# Shaping a minibinder to the surface of a redoxin domain

The surface considered here belongs to a redoxin domain-containing protein from Acidobacteriota. It is made up of a short helix and the loop leading into it, the side of a second helix, a serine-rich loop, and an extended stretch near the C-terminus. The binder is a 70-residue helical miniprotein. None of the designs has been made or assayed, and all structures and binding effects are predictions.

Target sequence: MTRWILLAATATALFGAPKFSLTDASGAMHTDAEWKKSSGVVLYFITTDCPVSNGYVPEMNRIAKDYESRGVKFYGVIADTETPLADVRKHAQEFGYTFPILLDPHQVLVKFTNADVTPEAAAVTPQGELKYLGRIDNQVESLSKHRAYATQHDLRDALEAVLAGKPPAKAGGPPVGCYINRVK

Starting binder sequence: GRIDRLLEALEKYGPRRVFERMAERMSAPPLDIRELRDEKSEEELAEILFDFLSNFSPSSKERFEEYLRR

In silico complex, binder last:
Amino acid sequence: MTRWILLAATATALFGAPKFSLTDASGAMHTDAEWKKSSGVVLYFITTDCPVSNGYVPEMNRIAKDYESRGVKFYGVIADTETPLADVRKHAQEFGYTFPILLDPHQVLVKFTNADVTPEAAAVTPQGELKYLGRIDNQVESLSKHRAYATQHDLRDALEAVLAGKPPAKAGGPPVGCYINRVK
Amino acid sequence: GRIDRLLEALEKYGPRRVFERMAERMSAPPLDIRELRDEKSEEELAEILFDFLSNFSPSSKERFEEYLRR
């Protein structure tokens, strides 16, 4: 009775972070290899002139503090090529980002996530599987409706699901912010 | 930071024109955009714009002001 085991080596090729090598605003290099050393990844999409993504920096710093101790890595992502690096650096200082801002001029991370709006955030597994793309929370619900406090914590809930090895319960509410100008 | 250039843009173009230019570039519910454009007073629109634009950094303010001049 011959028992044969066919090893399907191709199944492991379906998971993987997008290959990238990107400089952050400080000049440090980052690659997809860093994600494998984490418990999860957050990509926070920004532009320096978007009032909504600028307004979320304090909350993103709090989220980063809460989840970095649990091994989650946080990156800002700026995908326009028209903002001078000196202006990105000045912006990072003025708003006090506590995590690196990646320069994504070829929009590798935008294409990977299909992000459309700053301040969308993506939650990604260490293996590069996109689990969440959406708003941070519901504090800014519309151009005219800002809550004193968020009552839905969409990104935090997605991160808890990722850390638990579960799919997020919901996709998150519609982001309010600034459109990302896609390159072709 | 100070939003002196926001006040200059609002004075030069008016809050309704500035809102319309901003809204073209922003993701927001279509009903919310129409409500703001059609039902808010000039003063109310200026207050909404001030809240949004006050988060601009000095480096971002120059780029925003250049955008408004187009």

Each step introduces one or more mutations into the current lead, the best binder up to that point, and compares the variant with it. Mutations always refer to the binder.

## Helices 4 and 5 and the binder's loops

The starting design is the current lead. It has no reliably predicted position on the target, so none of its residues can be assigned a contact. The first step is Phe52Leu/Ser60Lys, in helices 4 and 5. Against the target, this variant is predicted to perform on par with the lead, and it is set aside. Its placement is equally uncertain, leaving no contacts to interpret.

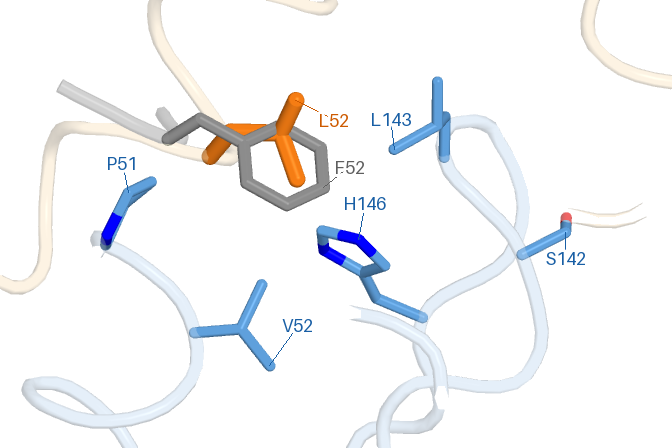
Phe52Leu near target Pro51, Leu143 and His146, with the old side chain in gray, the new one in orange and target residues in blue. Dashes in these pictures mark polar contacts in a single prediction; only those that persist from model to model count as bonds in the text.

Ser27Leu/Asp32Glu/Phe52Leu/Ser59Asp alters the loop after helix 2 along with helices 3, 4 and 5. Predicted affinity is essentially unchanged, and the lead stays, although the variant does adopt a defined position. Leu27 lies against target Val117 and Tyr179 and forms a backbone hydrogen bond with Gly177. Glu32 hydrogen-bonds to the target's Ser142–Ser144 segment, Leu52 meets target Pro51, and Asp59 finds no lasting partner. Plausible contacts alone evidently do not guarantee a gain.

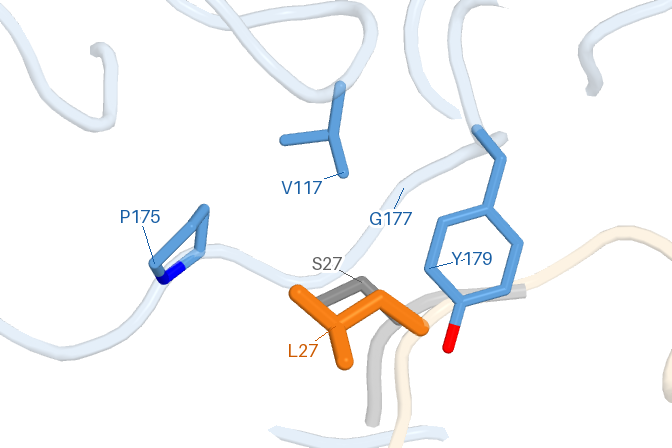
Ser27Leu beside target Val117, Gly177 and Tyr179.

Phe19Leu/Ser27Thr/Phe56Arg/Ser60Tyr replaces, among other residues, aromatic side chains in helix 2 and in the loop after helix 4. One would expect this variant to bind more weakly than the current lead, and it is discarded. Neither design can be placed with confidence, so contacts offer no explanation.

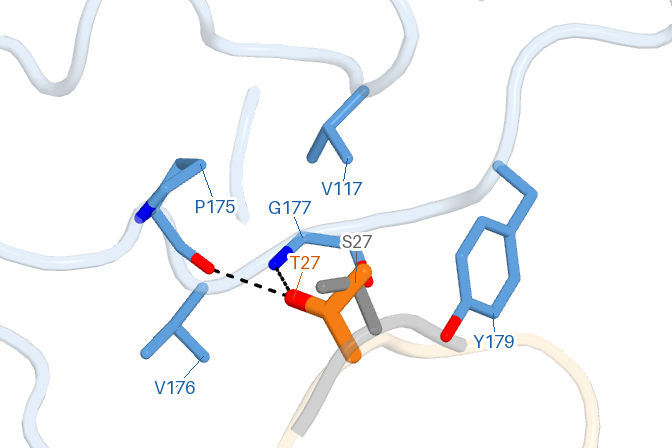
Ser27Thr near target Val117, Gly177 and Tyr179.

Ala28Ser/Phe56Tyr/Ser59Ala/Arg63Tyr changes both of those loops and helix 5. Modelled engagement of the target stays at about the same level, and the starting design remains the lead. Ser28 touches target Leu143 and hydrogen-bonds to its backbone, but Tyr56 only grazes target Pro51 and Asn54, while Ala59 and Tyr63 make no persistent contact.

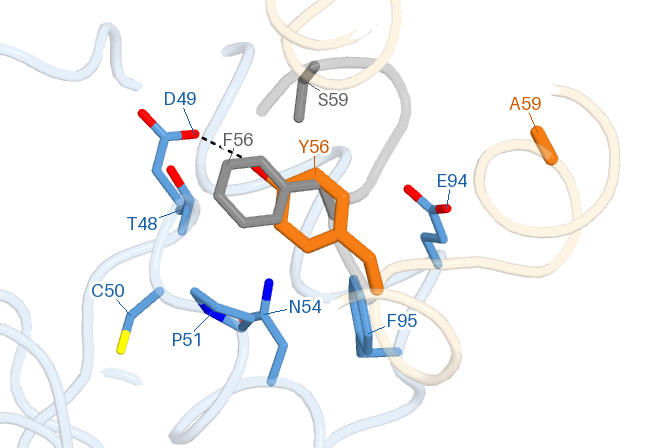
Phe56Tyr and Ser59Ala near target Asp49, Pro51, Asn54 and Phe95.

The next step, Pro29Gln/Leu36Val/Phe52Leu/Ser59Glu, again acts on residues without assignable contacts. The variant is predicted to outperform the starting design and becomes the current lead. Leu52 rests against target His146. Glu59 forms a salt bridge with target Lys90, though it also lies near the like charge of Glu94. Gln29 brushes target Pro174, and Val36 brushes Leu143 and Ser144. Glutamate may reach a lysine that the shorter aspartate and alanine could not, but no single mutation can be credited, and Phe52Leu has already appeared in variants that brought no gain.

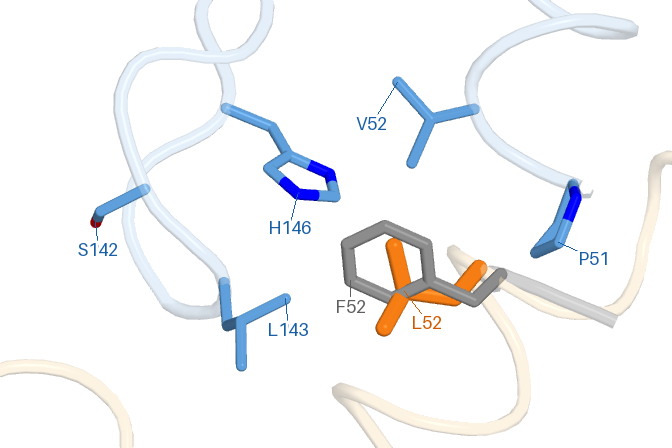
Phe52Leu beside target Pro51, Leu143 and His146.

## Contacts around target Pro51 and Leu143

Asp51Tyr/Asn55Val modifies helix 4. Binder Asp51 has no steady partner, whereas Asn55 sits against target Pro51 and hydrogen-bonds through its backbone to Asn54. Computed affinity is reduced, and the pair is rejected. The variant no longer has a dependable position. Valine, branched close to the backbone, may suit this helical site poorly, but its effect cannot be separated from that of the tyrosine.

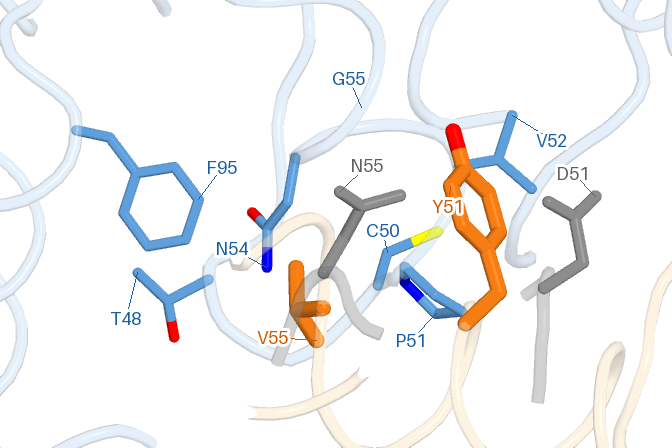
Asp51Tyr/Asn55Val laid onto the earlier design's pose, near target Pro51, Asn54 and Gly55.

Phe19Val shortens a helix 2 side chain that contacts target Leu143. One would expect the variant to bind far more weakly, and Phe19 is retained. The binder loses its defined placement through this mutation alone. The large ring probably supplies hydrophobic contact that valine cannot, and it may also support the binder's own fold.

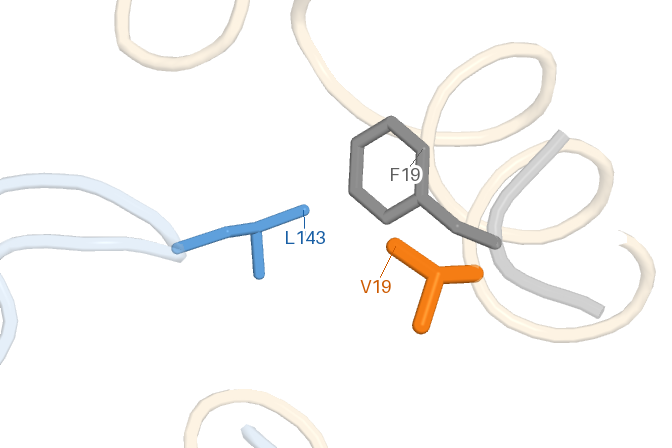
Phe19Val beside target Leu143.

In Arg25Asn/Ser27Ala/Gln29His/Leu52Ile, each of the original residues meets the target. The backbones of Arg25 and Ser27 pair with target Tyr179 and Gly177 respectively, and Ser27 also lies against Val117 and Tyr179. Gln29 grazes target Pro174, and Leu52 touches His146. Predicted engagement wanes, so the lead is kept. The variant cannot be positioned reliably, and the mutation responsible cannot be identified.

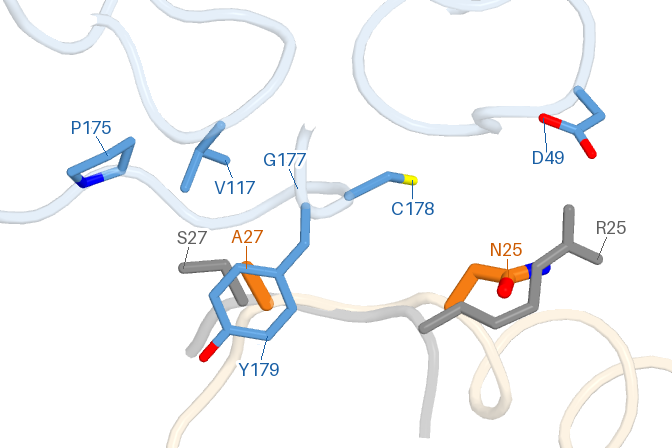
Arg25Asn and Ser27Ala near target Asp49, Val117, Gly177 and Tyr179.

Asn55Lys returns to the helix 4 residue that contacts target Pro51 and Asn54. This variant is predicted to perform better and takes over as the current lead. Lys55 preserves the Pro51 contact and the backbone hydrogen bond to Asn54, and it also reaches target Gly55. No salt bridge appears, so the benefit probably comes from the long, unbranched side chain lying across the target helix, where glycine leaves room.

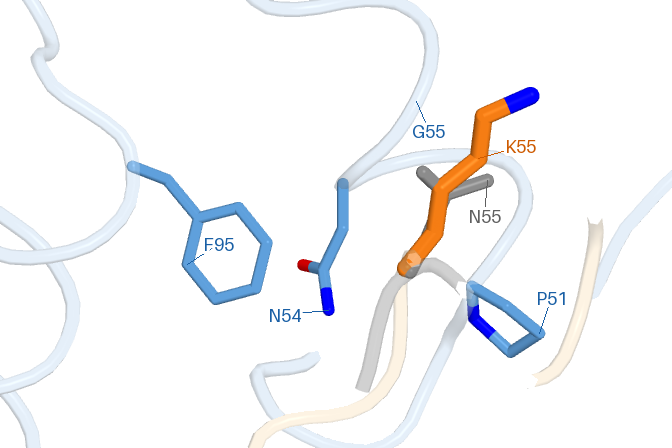
Asn55Lys beside target Pro51, Asn54 and Gly55.

## The loop after helix 2 and the target's C-terminal stretch

Ala28Leu/Gln29Asn/Glu35Lys/Glu59Ser is the next combination. In the current lead, Ala28 touches target Leu143, Gln29 and Glu35 have no stable partners, and Glu59 pairs with target Lys90 close to Glu94. Predicted affinity falls, and the mutations are dropped. Several contacts are nevertheless gained: Leu28 extends to target Cys178, Asn29 forms a backbone hydrogen bond with Gly177, Asn29 and Pro30 meet Tyr179, and Met26 meets Asp49. Lys35 and Ser59 remain unengaged. The lost salt bridge may outweigh these additions, although the step does not isolate it.

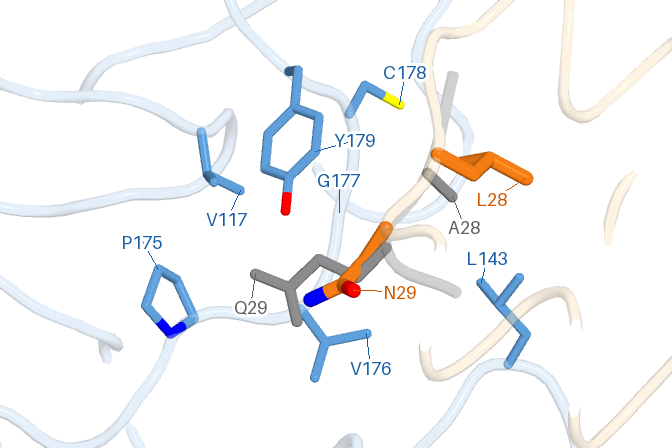
Ala28Leu and Gln29Asn near target Leu143, Gly177, Cys178 and Tyr179.

Ala28Gly/Pro58Ser removes the methyl group that touches target Leu143 and a helix 5 proline that skims target Glu94. One would expect much weaker binding than for the current lead, and the variant is discarded. It has no trustworthy placement. Both mutations give the backbone more freedom, which could raise the cost of ordering it against the target, and glycine also gives up a nonpolar contact.

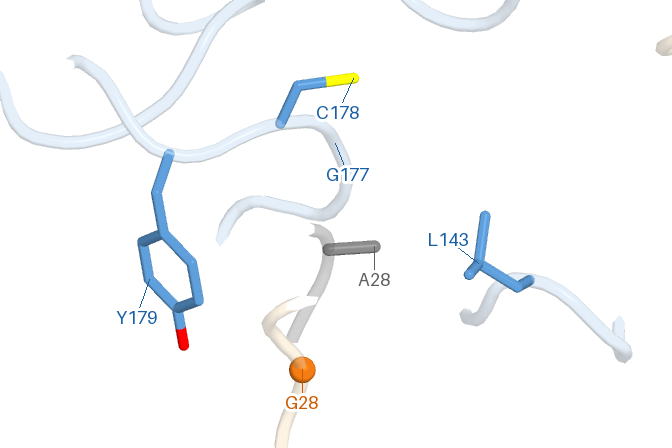
Ala28Gly laid onto the earlier design's pose, near target Leu143 and Cys178.

Ser27Ala, now on its own, removes the hydroxyl from a residue that in this lead only grazes target Cys178 and Tyr179. Modelled engagement intensifies, and the variant becomes the current lead. Ala27 settles against target Val117, Cys178 and Tyr179, with a backbone hydrogen bond to Gly177. Elsewhere, Val36 gains contact with target Leu143 and Ser144, while Ile48 loses Ser144. In this sequence context, alanine seems to let the loop seat more closely. The earlier setback involving Ser27Ala may therefore have arisen from its companion mutations.

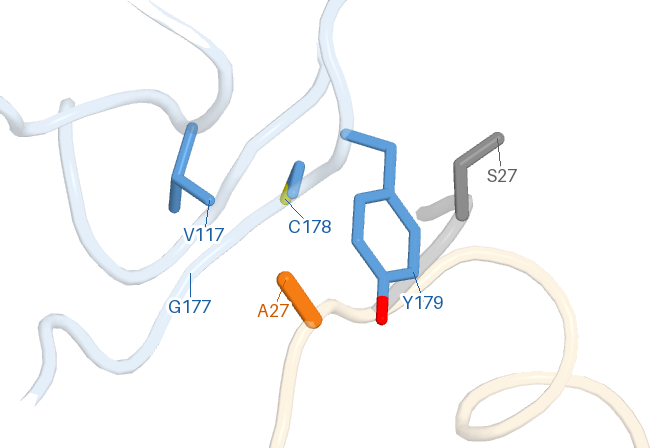
Ser27Ala with the old binder laid onto the new pose, beside target Val117, Gly177, Cys178 and Tyr179.

Ala28Phe/Phe56Met enlarges the residue facing target Leu143 and replaces a ring that contacts target Pro51. The variant is predicted to perform better and is carried forward as the current lead. Phe28 spans target Pro51, Leu143 and Cys178, whereas Met56 only lightly touches Asp49, Pro51, Asn54 and Phe95. The loop also shifts. Met26 leaves target Leu143 for Asp49 and Pro51, and Ala27 leaves Val117 and transfers its backbone hydrogen bond from Gly177 to Tyr179. Phe28 plausibly fills a nonpolar site that smaller residues cover only in part, though Met56 may contribute by making room near Pro51.

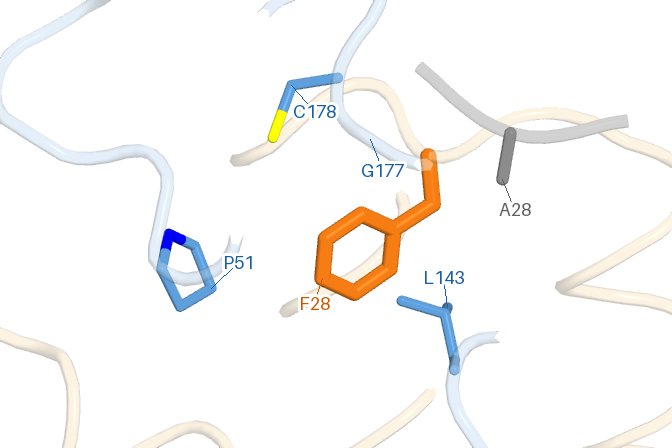
Ala28Phe with the old binder laid onto the new pose, beside target Pro51, Leu143 and Cys178.

## Around target Tyr179 and the serine-rich loop

Ala27Ser/Asp32Pro changes the residue that rests on target Tyr179 and pairs with its backbone, together with a helix 3 residue touching target Leu143. Computed affinity is about the same, and the lead is retained. Ser27 keeps the hydrogen bond but not the packing, and Pro32 still meets Leu143. Gln29 trades its hydrogen bonds to target Pro175 and Gly177 for a backbone pairing with Gly177. Pro30 gains target Val176, Met56 gains Pro51, and Phe19 loses Leu143. These exchanges appear to balance, and they suggest that Phe19 matters for more than its direct contact.

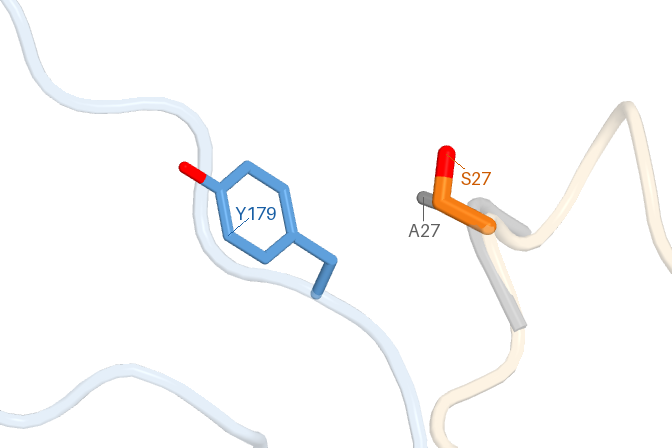
Ala27Ser beside target Tyr179.

Ala27Ser/Glu42Asp combines the same mutation at the Tyr179 contact with the shortening of a helix 4 residue that has no lasting target partner. One would expect the variant to bind about as tightly as the current lead, which stays in place. Ser27 maintains both the hydrogen bond and the packing with target Tyr179, and Asp42 stays clear of the target. A new contact between Lys40 and target Ser144 brings no evident benefit.

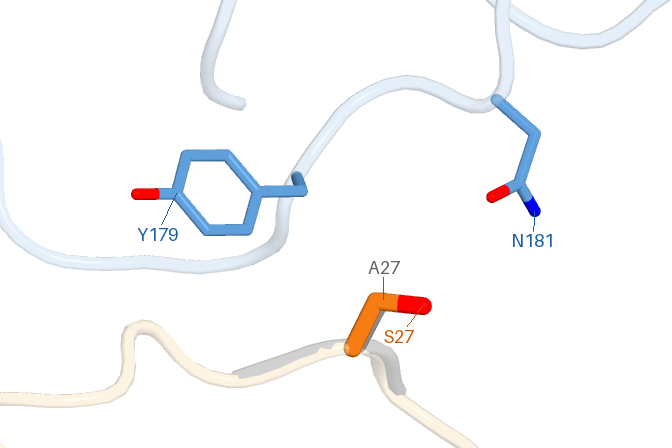
Ala27Ser near target Tyr179 and Asn181.

Ala27Ser alone isolates the change at the residue paired with target Tyr179. Predicted engagement persists essentially unchanged, and alanine is kept. Serine reproduces both of its interactions. The earlier advantage of alanine thus seems to depend on context: in the shifted loop that accompanies Phe28 and Met56, either small residue serves.

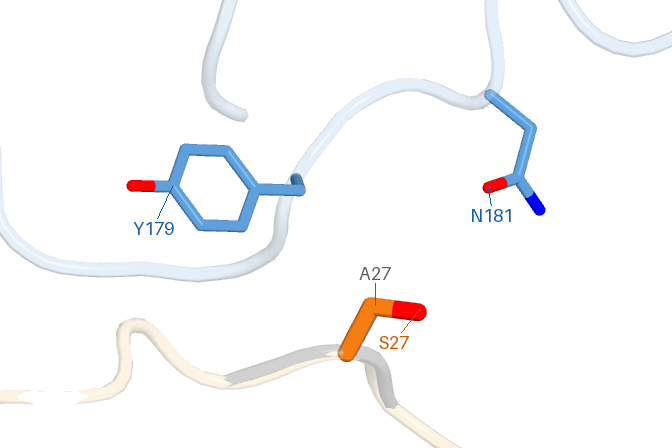
Ala27Ser on its own, near target Tyr179 and Asn181.

## The resulting interface

The best design carries Ser27Ala/Ala28Phe/Pro29Gln/Leu36Val/Phe52Leu/Asn55Lys/Phe56Met/Ser59Glu. It is predicted to bind far better than the starting design, and its interface is modelled with confidence.

Final binder sequence: GRIDRLLEALEKYGPRRVFERMAERMAFQPLDIREVRDEKSEEELAEILFDLLSKMSPESKERFEEYLRR

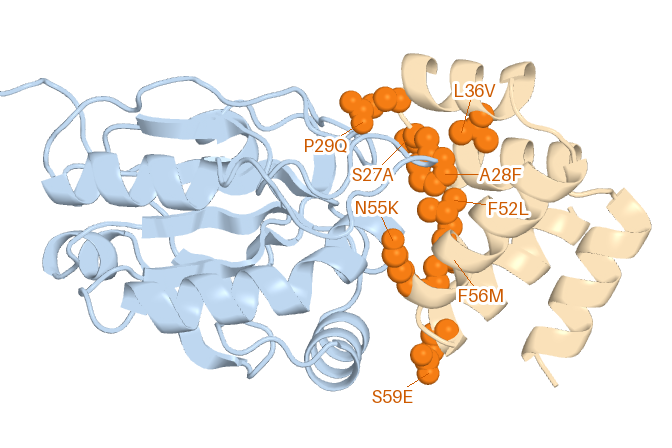
The whole final complex, with the target in pale blue, the binder in pale orange and side chains that differ from the start as orange spheres.

The predictions favor a binder that covers target Pro51, Leu143 and Cys178 with nonpolar side chains. Phenylalanine at binder position 28 reaches all three, supported by Phe19 at Leu143 and by Met26 and Leu52 at Pro51. Along the target's C-terminal stretch, they favor alanine or serine at position 27, with its backbone paired to Tyr179. Binder Gln29 and Pro30 lie against that tyrosine, and Gln29 hydrogen-bonds to the backbone of target Pro175 and Gly177. At position 55, a long lysine crossing target Pro51 and Gly55 is preferred to asparagine.

Complementary charges surround this center in the model. Binder Arg25 and Arg63 form salt bridges with target Asp49, which Ser60 also hydrogen-bonds, while Glu35 pairs with target Lys145 and Glu59 with target Lys90. None of these pairs is examined in isolation.

The clearest predicted liability is shrinking Phe19 to valine. Glycine at position 28 with serine at 58, tyrosine at 51 with valine at 55, and the combination that removes the Glu59 salt bridge are also disfavored, although in each case the evidence applies to the mutations as a group.